Variants of a minibinder against a Chitinophaga acetyltransferase

The target was ribosomal-protein-alanine N-acetyltransferase from Chitinophaga.

Target sequence: MLTLNFDPYPVLTTERLVLRKLRESDADEVFYLRSNRELMQYIPRPLQKNREDAKTLIQSNLELIQRNEAINWAITVKEEDKLIGMIGLFNVEAENLRCEVGYLLHHNWHGKGIMAEALAAVLDYGFRVLKLHSVAALIDPANIASARLLEKNNFTKDAYFKENLFYEGRFMDTIIYSLLTPFR

Starting minibinder sequence: MTAEEIREKERQLRYLYEKAEKLFKAFLRVRRQGDPGLTEEEARAEFNRQKNEKIRILIRELES

Backbone model:
């Protein structure tokens, strides 16, 4: 059975990035990401309507971190301390030593290897520190950019589910990508 | 409406009735990706609202 502990908060540092705890002062940047139709096009959630929705999301994530149930990082570039994206580990299956990864990045930072850099850091933490056996990513088949990112980070396409998701009046397919721990 | 269109709508209607729980589990999983604090009760209410609206639309279309 997996036991998670996020105290002290696991700040992760890479060549260009600091992955830090979410703060209420991130609300404007979170709202921008979560209200943007193009960025959210593959995430089956309602677009956020106002800044208050973003504050609520931040508080919800902070509470889950306190309870050791899920973790979401603010992605920042070193020396700027402005949230440009989010990456998190959630839907934890403690009995299977497994969870899901999800992420979102401001379009101005696409094509620069930023999310690949963040993902590598989160995966190293998840496998080395949390002792996860595997990590999954569930994506819409049309999300080619995410598929390429995952494949470059050694995820394999383990399943294709036809019409397993019903959202907003549509039946949608799901690809499941998985990565096994390198520390066995 | 063509015979093929009728069969597809009937397939979707049957699928919603027969696979509701499987569809709900997938719905819950993805809705929690960006809202991990969403309760199962809240998700089920949201899912049922969408499912029931789709069923109503499909029945109306098949009756026209």
């Amino acid at each position: 059975m997996l036991t998670l502990n996020f105290d002290p908060y696991p700040v992760l540092t890479t060549e260009r990035l600091v992955l830090r705890k979410l703060r209420e002062s991130d609300a404007d940047e979170v709202f921008y990401l979560r209200s943007n139709r193009e960025l959210m096009q593959y995430i089956p959630r309602p677009l956020q309507k106002n800044r208050e929705d973003a504050k609520t999301l931040i508080q919800s994530n902070l509470e889950l971190i306190q309870r050791n149930e899920a973790i979401n990082w603010a992605i920042t570039v070193k020396e700027e301390d402005k949230l440009i994206g989010m990456i998190g580990l959630f839907n934890v299956e403690a009995e299977n030593l497994r969870c899901e990864v999800g992420y979102l990045l401001h379009h101005n930072w696409h094509g620069k290897g930023i999310m690949a850099e963040a993902l590598a850091a989160v995966l190293d933490y998840g496998f080395r520190v949390l002792k996860l056996h595997s990590v999954a990513a569930l994506i819409d088949p049309a999300n080619i950019a995410s598929a390429r990112l995952l494949e470059k980070n050694n995820f394999t396409k383990d399943a294709y589910f036809k019409e397993n998701l019903f959202y907003e009046g549509r039946f949608m397919d799901t690809i499941i990508y998985s990565l096994l721990t390198p520390f066995r | 409406m063509t015979a093929e269109e009728i069969r597809e709508k009937e397939r979707q209607l049957r699928y919603l009735y027969e696979k509701a729980e499987k569809l709900f589990k997938a719905f819950l999983r993805v809705r929690r990706q960006g809202d991990p604090g969403l309760t199962e009760e809240e998700a089920r209410a949201e899912f049922n609202r969408q499912k029931n609206e789709k069923i109503r639309i499909l029945i109306r279309e098949l009756e026209s």

All structures and binding outcomes came from computational assessment of predicted complexes, and none was measured.

Mutating tyrosine 15 to lysine in the binder's first helix produced much looser predicted binding than the starting design, the initial reference. Tyr15 had hydrogen-bonded to the backbone of target Glu163 and rested against both that residue and target Phe171. The variant could not be placed reliably on the target, leaving no new contacts to explain the loss, and it was set aside.

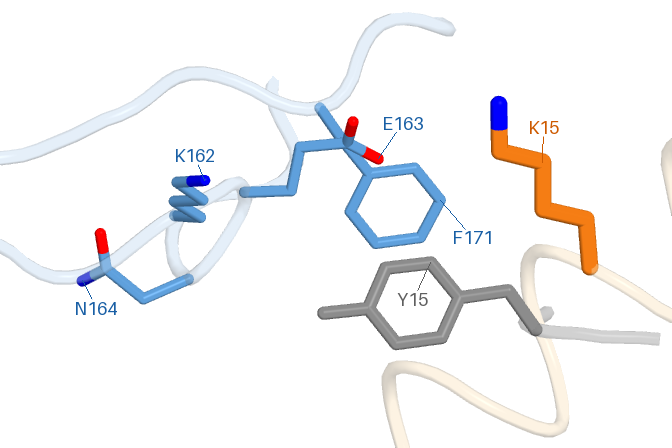
Tyrosine 15 to lysine, with the old side chain gray, the new one orange, and target Lys162, Glu163, Asn164 and Phe171 blue. Here and below, any dashes link polar atoms that lie close in one sampled model; the text goes by what most predictions agree on, which may be fewer bonds.

Proline 36 to isoleucine, in the loop between the binder's helices, was flagged for a possible gain in predicted affinity. Pro36 had touched target Leu64, whereas Ile36 also reached Ser60 and Glu63 on the same target helix. The branched side chain may have covered this surface better, although binder Arg29 lost contact with target Leu138. This variant became the reference.

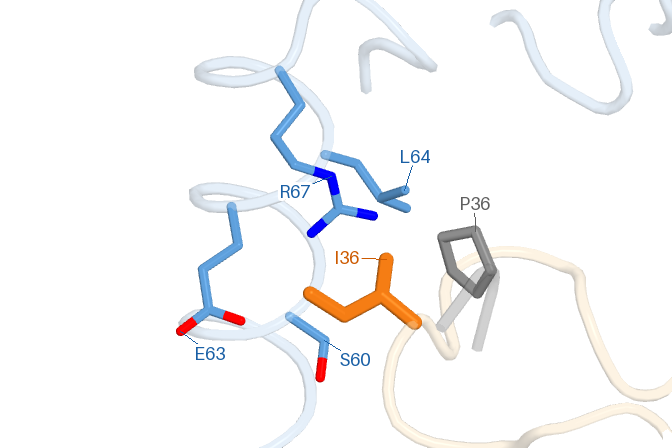
Proline 36 to isoleucine beside target Ser60, Glu63 and Leu64, with the old binder overlaid on the new pose.

With valine 30 to arginine in the first helix, the binder's modelled hold on the target loosened sharply. Val30 had made a nonpolar contact with target Pro44, and no dependable arrangement emerged for Arg30. Another positive charge may have been poorly tolerated among binder Arg29, Arg31 and Arg32. Valine was retained.

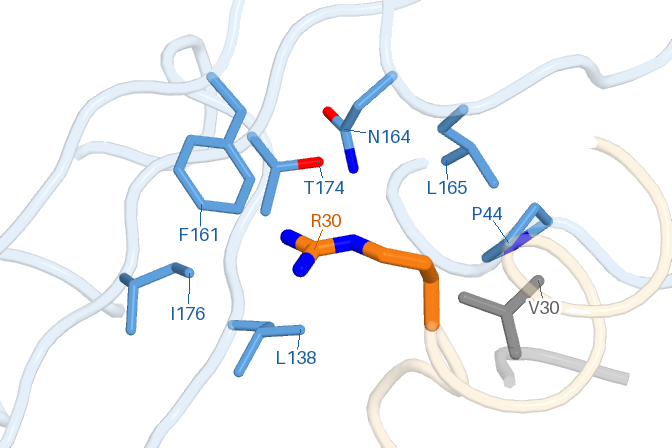
Valine 30 to arginine near target Pro44, Leu138 and Leu165.

Predicted binding after tyrosine 15 to phenylalanine and leucine 23 to lysine was greatly reduced. In the binder's first helix, Tyr15 had contacted target Glu163 and Phe171, and Leu23 had lain against target Asn164 and Phe166. One mutation removed a hydroxyl and the other put a charge at a packing site, but the complex was too uncertain to implicate either. Neither was kept.

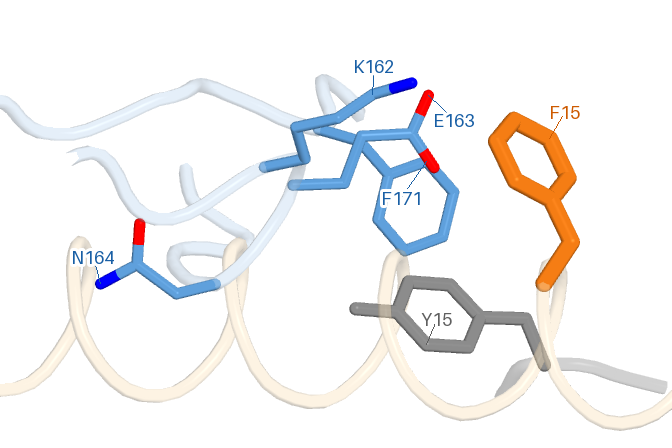
Tyrosine 15 to phenylalanine, overlaid on the earlier pose near target Glu163 and Phe171.

For the variant combining arginine 31 to lysine with lysine 54 to tyrosine, computed binding strength shrank considerably. Binder Arg31 had sat close to the like charge of target Arg45, and lysine preserved that charge. Lys54, in the binder's second helix, had leaned on target Phe166 and hydrogen-bonded to the backbone of target Gly169, a geometry that a rigid ring might not reproduce. No credible complex was obtained, and the reference stood.

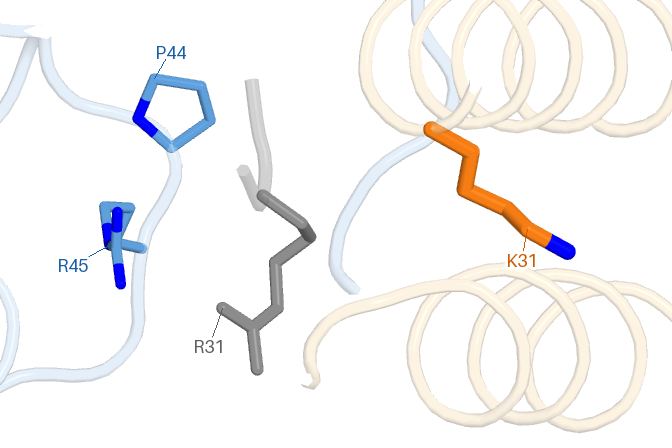
Arginine 31 to lysine, overlaid on the earlier pose near target Pro44 and Arg45.

Relative to the reference, which now carried Ile36, tyrosine 15 to lysine made the predicted interaction stronger. Binder Lys15 preserved the backbone hydrogen bond to target Glu163 and the packing against Glu163 and Phe171, while adding a salt bridge to Glu163. Elsewhere, binder Leu23 reached target Leu165, and binder Gln33 hydrogen-bonded to target Arg45. Charge pairing plausibly helped, but the opposite result in the starting design showed that any benefit depended on the remaining sequence. Lys15 was carried forward with Ile36.

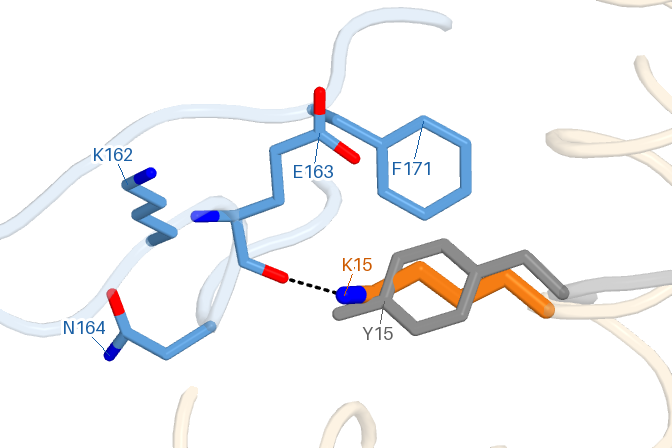
Tyrosine 15 to lysine near target Lys162, Glu163 and Phe171.

Aspartate 35 to glutamate in the binder's loop produced much looser predicted binding than the reference. Asp35 had no consistent partner on the target, and the variant's placement was unresolved, so the contacts did not explain the cost of an extra methylene group. Aspartate was retained.

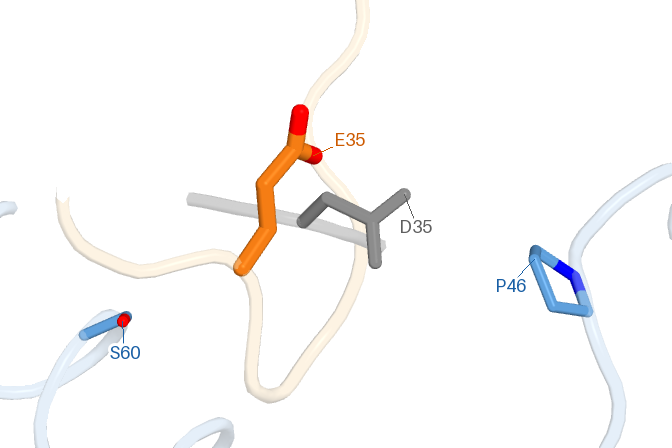
Aspartate 35 to glutamate, overlaid on the earlier pose near target Pro46 and Ser60.

Glutamine 33 to tyrosine was flagged for a possible large loss of predicted affinity. Near the end of the binder's first helix, Gln33 had hydrogen-bonded to target Arg45 and touched target Phe90. A bulky ring may not have fitted where the flexible amide did, although no trustworthy model was available to confirm this. The mutation was dropped.

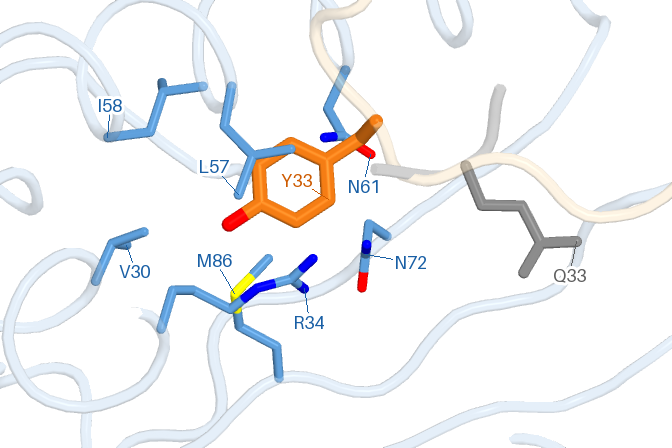
Glutamine 33 to tyrosine, overlaid on the earlier pose near target Arg34, Leu57, Asn61 and Asn72.

With lysine 15 to arginine and isoleucine 36 to proline both present, the binder's modelled hold loosened markedly. The pair replaced the lysine bridging to target Glu163 and the isoleucine lying against target Ser60 and Leu64. Arginine kept the charge but altered its shape, while proline constrained the loop backbone. Their effects could not be separated in the poorly defined complex, and the reference was unchanged.

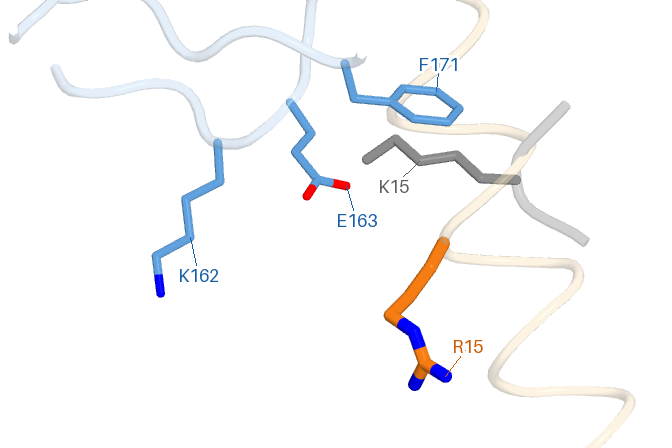
Lysine 15 to arginine, overlaid on the earlier pose near target Glu163 and Phe171.

Predicted binding after arginine 31 to serine and isoleucine 36 to proline was greatly improved. Binder Arg31 had rested on target Pro46, whereas Ser31 only grazed target Pro44 and Arg45. Binder position 36 exchanged target Ser60 and Leu64 for Phe90. Binder Arg29 gave up packing with target Asn91 and a salt bridge to Glu93, settling against Glu100 and Leu138. Binder Gln33 gained a hydrogen bond to the backbone of target Leu138, and binder Leu23 lost contact with target Phe166.

This variant became the reference. It differed from the very first variant, which also carried Lys15 and Pro36, only at position 31, so serine accounted for the large difference between those two. Removing a long, positive side chain near target Arg45 probably let the end of the helix seat more comfortably.

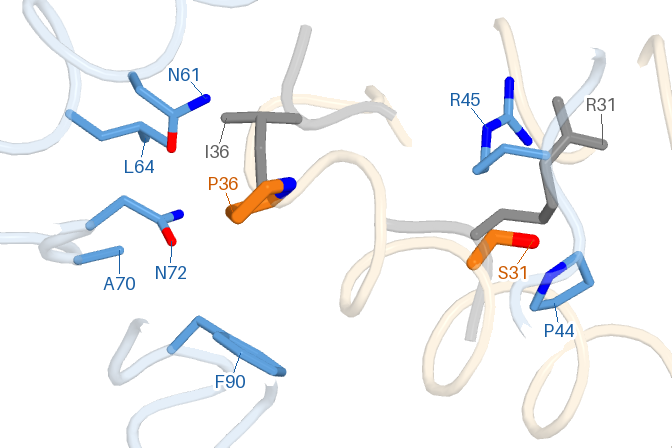
Arginine 31 to serine and isoleucine 36 to proline near target Pro44, Arg45, Leu64 and Phe90, with the old binder overlaid on the new pose.

For the variant pairing leucine 38 to isoleucine with lysine 54 to histidine, computed binding strength fell steeply. Leu38 in the binder's loop had lain against target Arg45, and binder Lys54 had engaged target Phe166 and Gly169. Altered branching or the shorter reach of histidine could have been responsible, but the new contacts could not be established. Neither mutation was kept.

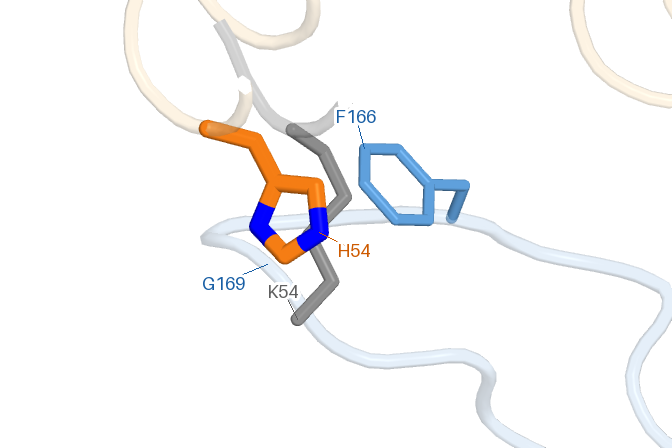
Lysine 54 to histidine near target Phe166 and Gly169.

Relative to the reference, lysine 15 to leucine made the predicted interaction neither appreciably stronger nor weaker. Binder Leu15 still touched target Phe171 but lost the salt bridge, hydrogen bond and packing with target Glu163. This suggested that nonpolar contact could suffice here in the Ser31 background. The reference kept Lys15.

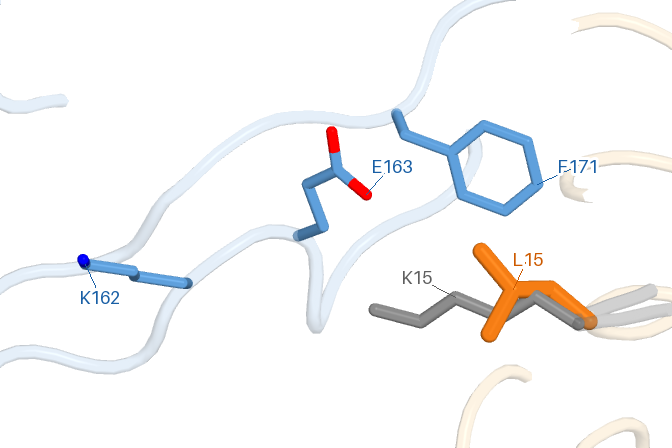
Lysine 15 to leucine near target Glu163 and Phe171.

Lysine 15 to arginine together with lysine 51 to tyrosine produced much looser predicted binding than the reference. In the binder's second helix, Tyr51 settled against target Phe166, which Lys51 had only brushed, but Arg15 made no lasting contact. Binder Arg11 lost its salt bridge to target Glu163, and binder Gln12 and Leu16 parted from target Phe171 and Phe166, respectively. New contacts from binder Ser31 to target Arg45 and binder Lys54 to target Phe171 apparently did not offset these losses along the first helix. The pair was discarded.

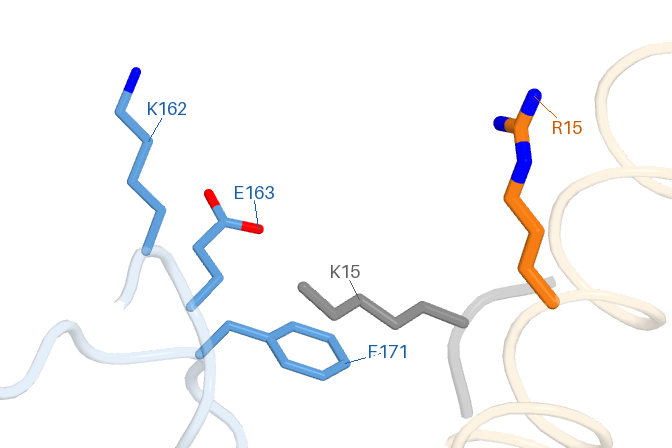
Lysine 15 to arginine near target Lys162, Glu163 and Phe171.

Valine 30 to leucine with proline 36 to methionine was flagged for a possible large drop in predicted affinity. Binder Val30 had fitted against target Pro44 and Leu165, and binder Pro36 against target Phe90. Both replacements were nonpolar but larger, so crowding or a more flexible loop were conceivable causes. The binder's position was uncertain, and the reference stood.

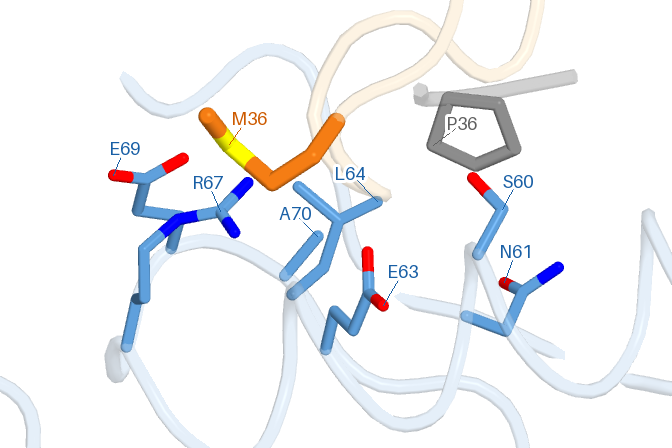
Proline 36 to methionine, overlaid on the earlier pose near target Ser60, Leu64 and Ala70.

With arginine 11 to histidine and valine 30 to aspartate, the binder's modelled hold weakened severely. Histidine, shorter and mostly neutral, was unlikely to maintain the salt bridge from binder Arg11 to target Glu163. Aspartate introduced a charge where valine had met nonpolar target Pro44 and Leu165. Either could have contributed to the lack of a convincing complex, and neither was adopted.

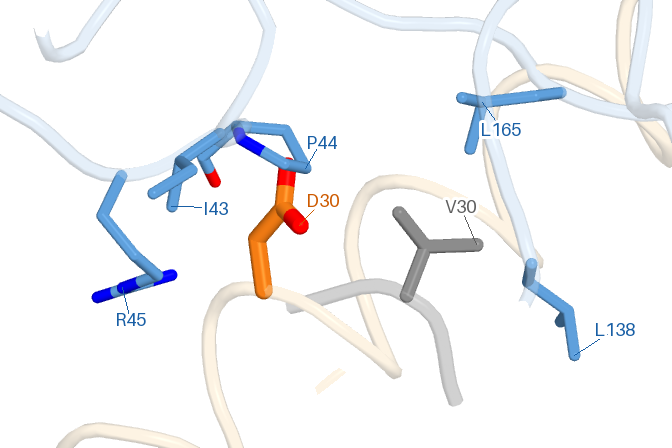
Valine 30 to aspartate, overlaid on the earlier pose near target Pro44, Arg45 and Leu165.

Predicted binding after aspartate 35 to glutamate, now in the Ser31 and Pro36 background, was greatly reduced. Here binder Asp35 had contacted target Leu57, while the variant again lacked a reliable placement. The repeated loss suggested that the loop suited the shorter side chain, and aspartate was kept.

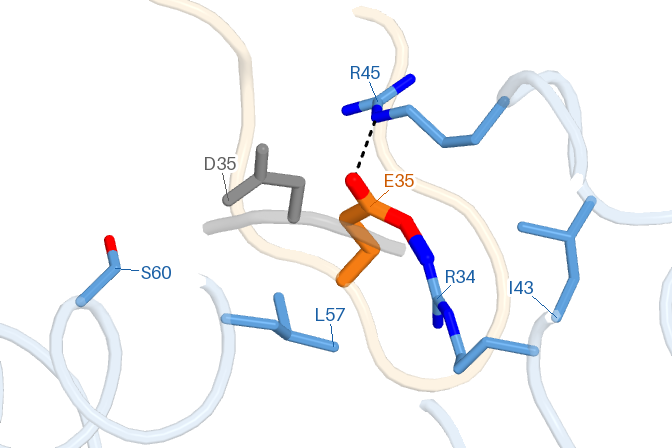
Aspartate 35 to glutamate near target Arg34, Arg45 and Leu57.

For the variant combining lysine 15 to tyrosine with valine 30 to arginine, computed binding strength persisted at about the reference level. Binder Tyr15 lost the salt bridge to target Glu163 but kept the position's other contacts. Binder Arg30 maintained packing with target Pro44 and Leu165, reached Leu138, and hydrogen-bonded to target Thr174 and the Tyr42 backbone. Arginine may have been tolerated this time because its neighbour was Ser31 instead of Arg31, although position 36 also differed. The reference was retained.

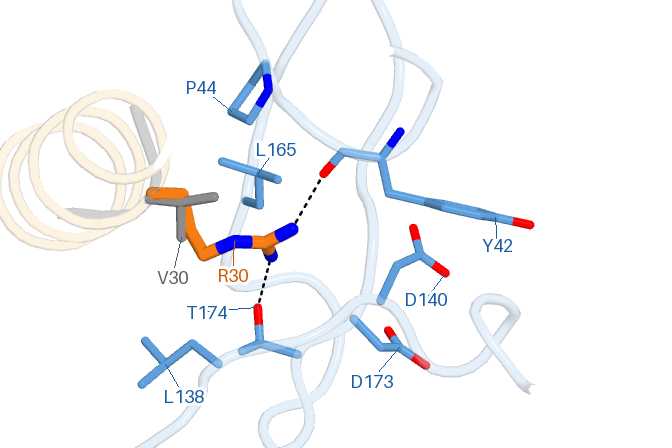
Valine 30 to arginine near target Tyr42, Pro44, Leu138, Leu165 and Thr174.

The best design overall carried tyrosine 15 to lysine and arginine 31 to serine, with Pro36 restored. Its interface was modelled with confidence, and its predicted binding was far better than that of the starting design.

Final minibinder sequence: MTAEEIREKERQLRKLYEKAEKLFKAFLRVSRQGDPGLTEEEARAEFNRQKNEKIRILIRELES

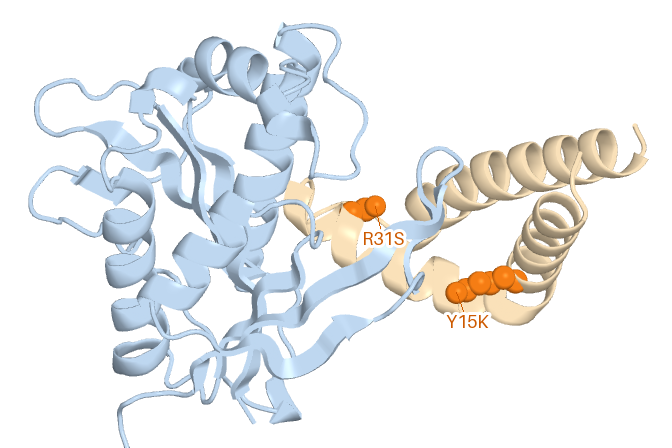
The final complex, with the target pale blue, the binder pale orange and the side chains differing from the start as orange spheres.

Overall, the predictions favored a binder that covered target Phe166, Tyr167 and Phe171 with hydrophobic side chains, supplied by binder Leu16, Leu23, Phe27 and Phe47. Around these, binder Arg11 and Arg29 paired with target Glu163 and Glu100, and binder Gln50 and Lys54 hydrogen-bonded to the target backbone at Glu168 and Gly169. Binder position 15 suited a side chain able to reach target Phe171, with positive charge optional. The predictions also favored compact, nonpolar valine at binder position 30, a small neutral residue at 31, glutamine at 33 and aspartate at 35, while the choice of proline or isoleucine at 36 depended on context. They disfavored Arg31 alongside Lys15 and Pro36, tyrosine at 33 and glutamate at 35. Arginine at 15, lysine at 23, leucine or aspartate at 30, and replacements of Arg11 or Lys54 also fared poorly, but were tested only in pairs, so their individual costs remained uncertain.